The target, a putative pre-16S rRNA nuclease: MRKIALDVGDKTIGVAVSDELLLTANGITTISRVGIRKDAGKIMDYIKEYNCDTVVIGLPKKLDGTDSIQTEKVYEFKTMLENKLRSSGMADIAVVFQDERLTTVMAERILIEADLSRKKRKDVIDKQAAVLILQGYLDKLAFERKQQN

The starting binder, a nanobody (VHH): QVQLVESGGGLVQAGGSLRLSCAVSGRISSNQNMGWFRQAPGKEREFVATIIQILDITLYADSVKGRFTISRDTAKNMVFLQMNSLKIEDTALYYCAVSPGGGFYGFSSAEGYNYWGQGTQVTVSS

Here is the predicted structure of the unmutated complex.
Amino acid sequence: MRKIALDVGDKTIGVAVSDELLLTANGITTISRVGIRKDAGKIMDYIKEYNCDTVVIGLPKKLDGTDSIQTEKVYEFKTMLENKLRSSGMADIAVVFQDERLTTVMAERILIEADLSRKKRKDVIDKQAAVLILQGYLDKLAFERKQQN
Amino acid sequence: QVQLVESGGGLVQAGGSLRLSCAVSGRISSNQNMGWFRQAPGKEREFVATIIQILDITLYADSVKGRFTISRDTAKNMVFLQMNSLKIEDTALYYCAVSPGGGFYGFSSAEGYNYWGQGTQVTVSS
């Protein structure tokens, strides 16, 4: 079964889905937000369409590990989504956080090496945020599988 | 599962140009890295250029920056390396490579790739 990742923002939600082998993250869409309940409903439609067993939500912590103002809004969305999953008989679907800090730092370093301007680096990272979240999660799962062998 | 076949190599005078092609058979995810490496006799395989699809960028070894351009034709499932202003030290066997999965680490080392072609020879004469 696939994994789905969300970059939950104020105006949009970025959506990415894995392959069935859990190797690559692929961007699917960016949802324009209209309200937390309706937004969660759209996410449930993607969970069903792609046969996902896990929702990975990016957690925008500060570099020192403390919560940001945006972190509180992400917690609210997770709670709404979990409530909808439970009420819809989809309580087996896990909803987990993925720390965005390491993936964002690595992407920034590569984009600087490629000589992109600060504006273009921000545009790339913002555009690919859900994909970066999901790829970080998939890489962690792959590392954990190797440790078990 | 993924097979790579390079072409377009040959003999060229210094200052000349060549375009290498890599035909990719099999399914490639939109996030796999695609690159070119080269190996001169008696040397280790060295990084030349890569497309990091997850970031939508291209990267180059310092020795080829400004002279080489990597590109992709997704409709034809091909990767290209345009080589301009060729130097004698560019003489090598050139390999196309694809990474096993997504991500942006290991893109400049051979260990980051596990699908390889047989290579195409480029020889630059004075």
């Amino acid at each position: 079964m696939r994994k789905i990742a969300l970059d939950v923002g104020d105006k949009t939600i970025g959506v990415a889905v894995s392959d069935e082998l859990l190797l690559t993250a692929n961007g699917i869409t960016t949802i324009s937000r209209v309200g937390i309940r309706k937004d969660a409903g759209k996410i449930m439609d993607y969970i069903k369409e792609y046969n996902c067993d896990t929702v990975v939500i990016g957690l925008p912590k500060k570099l020192d590990g403390t919560d940001s103002i945006q972190t509180e809004k992400v917690y609210e969305f997770k709670t709404m989504l979990e409530n909808k999953l439970r009420s819809s008989g989809m309580a087996d679907i896990a909803v987990v956080f993925q720390d965005e800090r390491l993936t964002t730092v690595m992407a920034e370093r590569i984009l600087i090496e490629a000589d992109l301007s600060r504006k273009k680096r921000k545009d790339v990272i913002d555009k690919q945020a859900a994909v970066l979240i999901l790829q970080g999660y998939l890489d962690k799962l792959a590392f954990e599988r190797k440790q078990q062998n | 599962q993924v097979q790579l076949v390079e072409s377009g190599g040959g003999l060229v005078q210094a200052g000349g140009s060549l375009r290498l092609s890599c035909a990719v058979s099999g399914r490639i995810s939109s996030n796999q890295n695609m690159g070119w490496f080269r190996q001169a006799p008696g040397k280790e395989r060295e990084f030349v250029a890569t497309i990091i699809q997850i970031l939508d960028i291209t990267l180059y070894a310092d020795s080829v920056k400004g002279r080489f351009t990597i590109s992709r034709d997704t409709a034809k499932n091909m990767v290209f390396l345009q080589m301009n202003s060729l130097k004698i030290e560019d003489t090598a066997l050139y390999y196309c490579a694809v990474s096993p999965g997504g991500g942006f680490y290991g893109f400049s080392s051979a260990e980051g790739y596990n699908y390889w072609g047989q290579g195409t020879q480029v020889t630059v004469s004075s």

The site was largely helical, with a hydrophobic patch formed by target Met106, Ala107, Ile110, Leu111, Val124 and Leu132. The binder's CDR2 and CDR3 loops covered this patch, while CDR1 hydrogen-bonded to target Thr24, Ala25 and Asn26. Residues are numbered sequentially along each chain, without an antibody scheme.

All structures and effects described here, whether gains, losses or ties, were computed rather than measured. Each variant was built from and compared with the reference, the best design up to that point.

The first variant had phenylalanine in place of Leu55, a CDR2 residue lying against target Ala107, Ile110, Leu111 and Val124. The substitution was predicted to be beneficial and entered the reference. The ring kept those neighbors and reached target Leu132, probably covering the patch more fully, although binder Ile54 and Ser29 gave up some contacts.

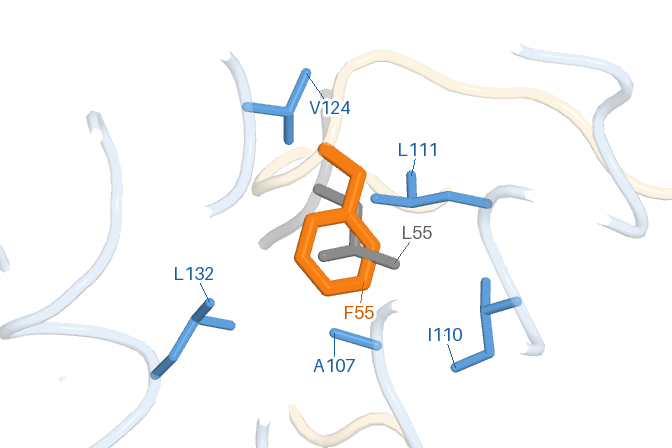
Binder Leu55 (gray, old) and phenylalanine (orange, new), with target Ala107, Ile110, Leu111, Val124 and Leu132 (blue). Here and below, any dashes link polar atoms that lie close in one sampled model; the text follows the consensus of the predictions, so the two can differ.

In CDR3, histidine was tried in place of Tyr105, which rested on target Met106. The prediction was neutral, so tyrosine stayed. Histidine only grazed target Met106 and Asp139, suggesting that the tyrosine's packing contributed little.

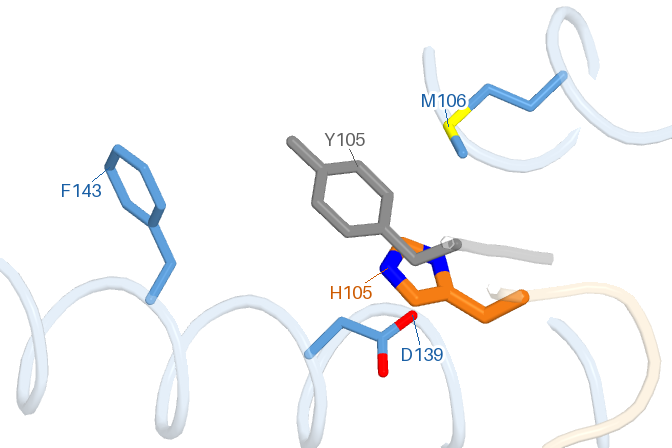
Histidine in place of binder Tyr105, with target Met106, Asp139 and Phe143.

Next came tyrosine in place of Phe107, a CDR3 residue touching target Ile110. This variant came out ahead in the prediction and became the reference. The ring still met Ile110, and binder Phe104 gained contact with target Ala107. In subsequent models the new hydroxyl hydrogen-bonded to target Glu113, a plausible source of the benefit.

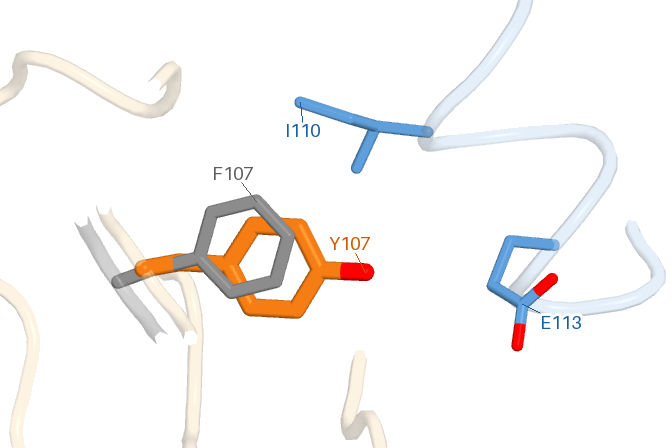
Tyrosine in place of binder Phe107, with target Ile110 and Glu113.

One CDR2 variant combined leucine in place of Ile52, valine in place of Ile54 and leucine in place of Phe55. Ile52 had no consistent partner, Ile54 made a backbone hydrogen bond to target Gln128, and Phe55 covered the hydrophobic patch. The calculation disfavored the set, and it was dropped. Leu52 reached target Ile110, but Val54 lost the hydrogen bond and Leu55 missed target Ala107. Shrinking adjacent side chains may have loosened the fit, though no single substitution could be blamed.

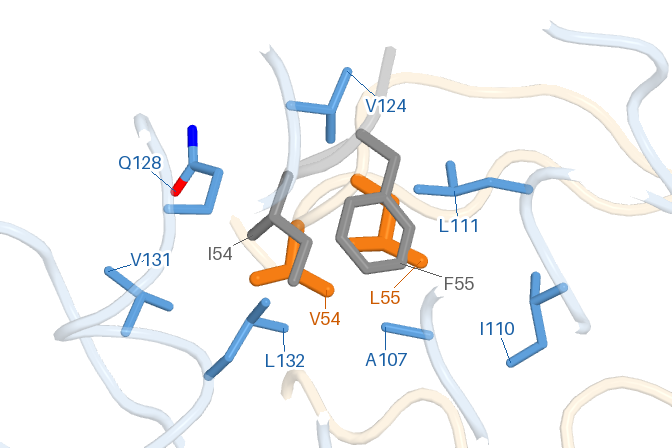
Leucine in place of binder Phe55 and valine in place of Ile54, with target residues including Ala107, Gln128 and Val131.

Glycine was then put in place of Gln53, a CDR2 residue with no lasting hold on the target. This was computed to be strongly favorable and was carried forward. Glycine made no steady contact either, but binder Ile54 settled against target Gln128 and Gln135, and binder Gly102 formed a backbone-to-backbone hydrogen bond with target Leu23. Binder Ile57 lost touch with target Leu116. Glycine permits backbone angles that other residues resist, so it may have let the loops seat better.

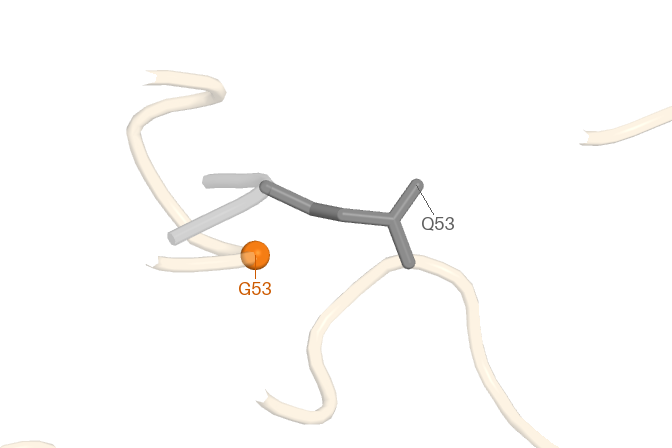
Glycine in place of binder Gln53, with no target residue near enough to draw.

Another variant placed tyrosine at binder position 55, where phenylalanine now sat among target Ala107, Leu111, Val124 and Leu132. It was expected to hurt badly and was set aside. The binder could not be placed reliably, leaving no contacts to interpret. One possible cause was the cost of burying a hydroxyl among nonpolar side chains.

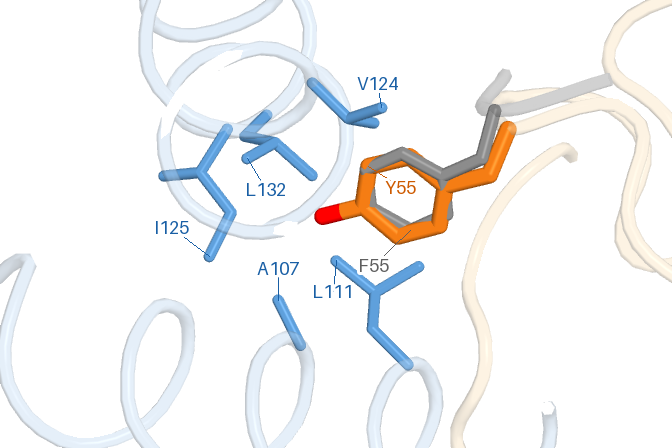
Tyrosine in place of binder Phe55, with target Ala107, Leu111, Val124, Ile125 and Leu132.

Methionine in place of Ile57 altered a CDR2 contact with target Leu111 and Ala114. The variant came out far behind in the prediction, and isoleucine remained. Methionine traded those partners for target Leu116, while binder Ile54 lost its packing against target Gln128. A compact, branched side chain seemed to suit this spot better than a long, flexible one.

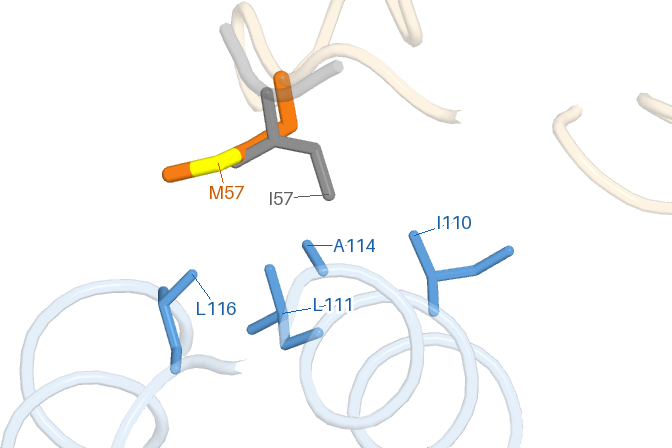
Methionine in place of binder Ile57, with target Ile110, Leu111, Ala114 and Leu116.

The binder next received aspartate in place of Phe55, proline in place of Leu59 and tyrosine in place of Phe104. Both phenylalanines lay on the hydrophobic patch, Phe104 against target Met106, Ala107, Ile110 and Leu132, while Leu59 touched target Glu113 and Ala114. The combination was predicted to be highly deleterious and was discarded. No dependable model of the complex emerged. Polar groups in a greasy patch or proline's backbone constraint could have been responsible, but their effects were not separated.

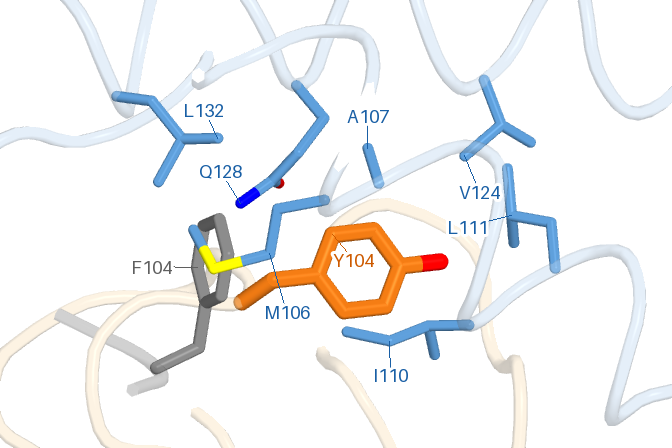
Tyrosine in place of binder Phe104, with target residues including Met106, Ala107, Ile110 and Leu132.

A variant spanning CDR1 and CDR3 had leucine in place of Asn31, valine in place of Gly101 and phenylalanine in place of Gly103. Asn31 hydrogen-bonded to the backbone of target Ala25, Gly101 skimmed target Leu23 and Thr24, and Gly103 brushed target Gln135 and Asp139. The calculation strongly disfavored it, so the reference stood. Its position on the target was uncertain. Leucine's side chain cannot hydrogen-bond, and replacing the glycines may have crowded the loop, but neither explanation was isolated.

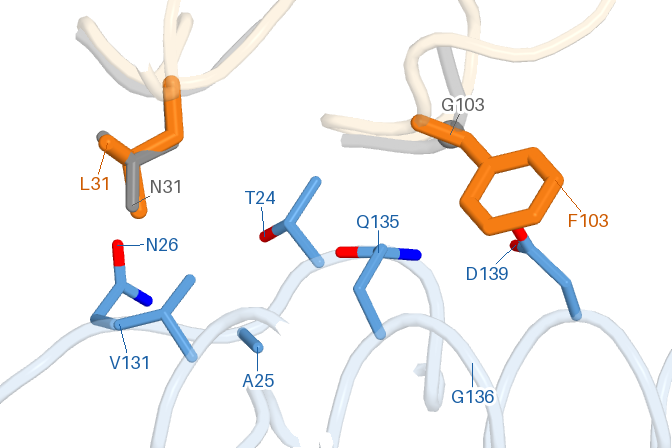
Leucine in place of binder Asn31 and phenylalanine in place of Gly103, with target residues including Ala25, Gln135 and Asp139.

Arginine was tried in place of binder Tyr107, which leaned on target Ile110 and hydrogen-bonded to target Glu113. Computed to be very unfavorable, it was not kept. Arginine still touched Ile110 and formed a salt bridge with Glu113, so its own contacts did not explain the result. The loss of binder Ile54's backbone hydrogen bond to target Gln128 hinted at a wider disturbance.

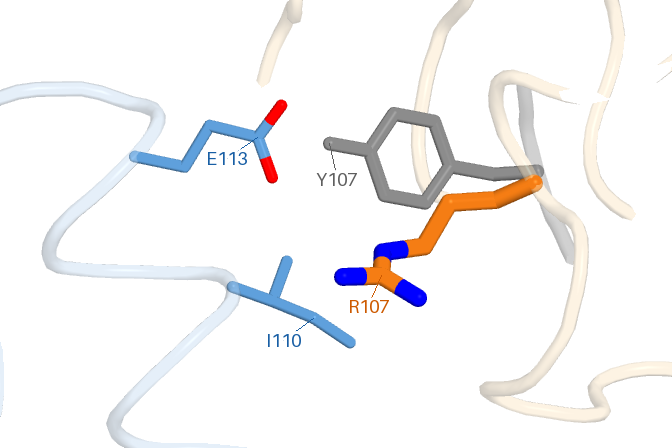
Arginine in place of binder Tyr107, with target Ile110 and Glu113.

Tryptophan in place of binder Phe55 changed the ring facing target Ala107, Leu111, Val124 and Leu132. It fell far behind in the prediction, and phenylalanine stayed. Tryptophan kept those partners and added target Ile110, but hydrogen bonds from binder Ser29 to target Asn26 and from binder Ile54 to target Gln128 disappeared. The bulkier ring probably pushed other parts of the binder out of position.

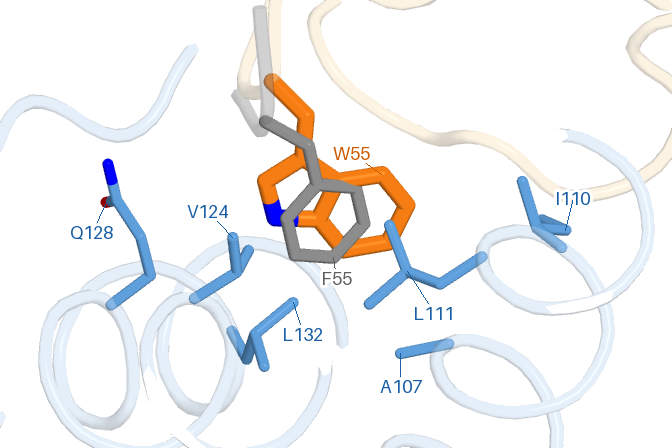
Tryptophan in place of binder Phe55, with target Ala107, Ile110, Leu111, Val124, Gln128 and Leu132.

Asparagine in place of binder Tyr107 revisited the contact with target Ile110 and Glu113. This was expected to hurt considerably and was dropped. Asparagine scarcely reached Ile110 and made no bond to Glu113, apparently being too short for either role.

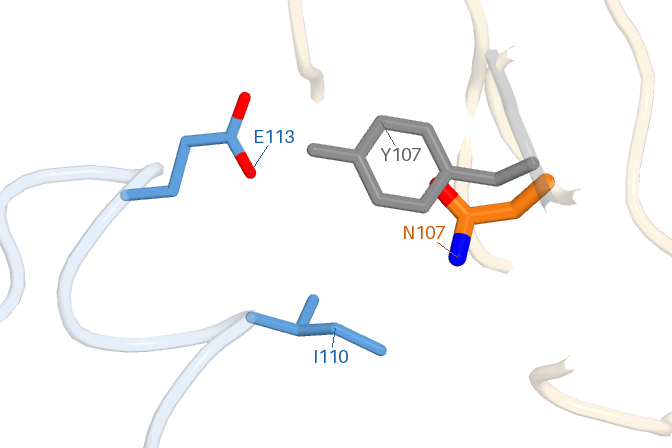
Asparagine in place of binder Tyr107, with target Ile110 and Glu113.

Another binder variant joined leucine in place of Phe55, valine in place of Ile57 and arginine in place of Pro100. Phe55 occupied the hydrophobic patch, Ile57 met target Leu111 and Ala114, and Pro100 in CDR3 lightly touched target Leu23 and Thr24. The calculation favored the combination, which became the reference. Leu55 contacted target Ile110 instead of Leu132, which binder Ile54 picked up. Val57 added target Leu116, and Arg100 lay against target Leu23. Leucine had earlier trailed phenylalanine at position 55, so its value may have depended on its neighbors, and the gain could be credited only to the whole set.

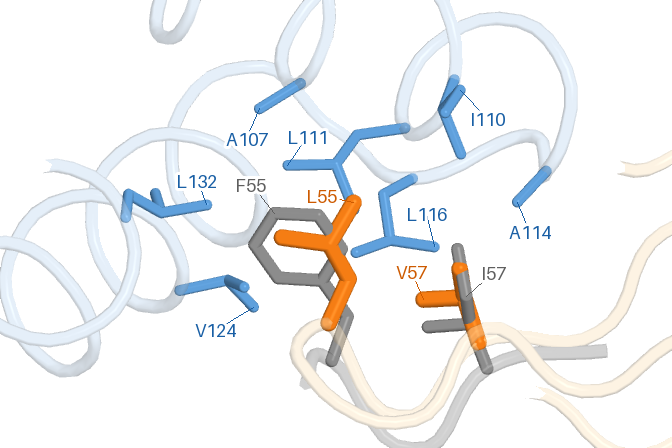
Leucine in place of binder Phe55 and valine in place of Ile57, with target residues including Ile110, Leu111, Ala114 and Leu116.

Aspartate in place of binder Ser29 came together with glycine in place of Asn31 and leucine in place of Gly101. Ser29 and Asn31 hydrogen-bonded to target Asn26 and Ala25 respectively, and Gly101 grazed target Leu23 and Thr24. The variant was predicted to be deleterious and was not adopted. Gly31 made a backbone hydrogen bond to Asn26 and Leu101 met Leu23, but the original hydrogen bonds were gone, as was that of binder Gly102 to Leu23. Asp29 touched Asn26 and sat near target Asp19, so charge repulsion may have added to the cost.

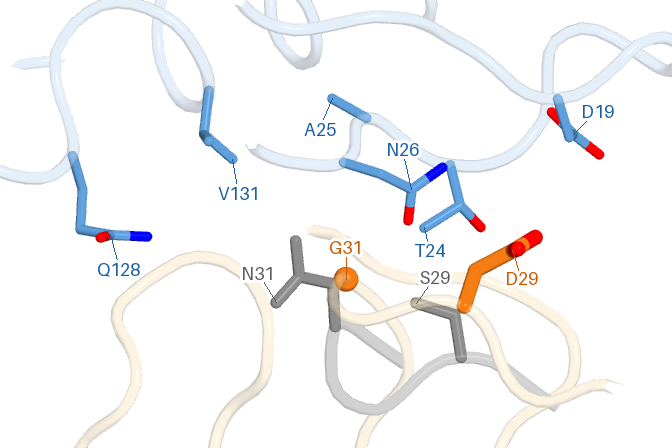
Glycine in place of binder Asn31 and aspartate in place of Ser29, with target residues including Asp19, Ala25 and Asn26.

Asparagine in place of Gln32 shortened a CDR1 side chain in slight contact with target Thr24. The effect was computed to be neutral, leaving the reference unchanged. Asn32 hydrogen-bonded to Thr24, and binder Ser29 also met that residue. The new bond may merely have replaced one with water.

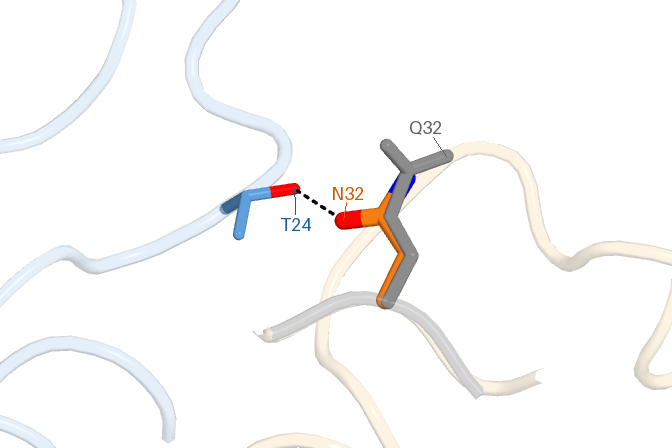
Asparagine in place of binder Gln32, with target Thr24.

The best design overall carried glycine in place of Gln53, valine in place of Ile57, arginine in place of Pro100 and tyrosine in place of Phe107, with position 55 back at leucine. It came out far ahead of the start in the prediction, and its interface was modelled with confidence.

Its sequence: QVQLVESGGGLVQAGGSLRLSCAVSGRISSNQNMGWFRQAPGKEREFVATIIGILDVTLYADSVKGRFTISRDTAKNMVFLQMNSLKIEDTALYYCAVSRGGGFYGYSSAEGYNYWGQGTQVTVSS

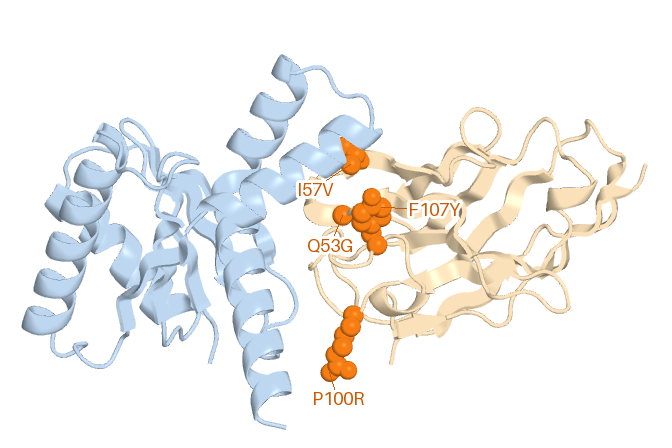
The final complex, with the target in pale blue, the binder in pale orange and side chains that differ from the start as orange spheres.

For this target, the predictions favored a closely fitted hydrophobic surface, built from binder Ile54, Leu55, Val57, Leu59 and Phe104. Position 55 suited leucine or phenylalanine, apparently depending on context, and position 57 suited a compact, branched side chain. Tyrosine did best at 107, pairing a ring for target Ile110 with a hydroxyl for target Glu113. Glycine was strongly favored at 53 despite making no steady contact, while Arg100 was supported only as part of a combination.

The favored models also kept hydrogen bonds from binder Ser29, Asn31, Ile54 and Gly102 to target Asn26, Ala25, Gln128 and Leu23, respectively. The predictions argued against tyrosine or tryptophan at binder position 55, methionine at 57, and arginine or asparagine at 107. Less certainly, because the substitutions came in groups, they discouraged negative charge at 29 or 55, replacing Asn31, and adding bulk at Gly101 or Gly103.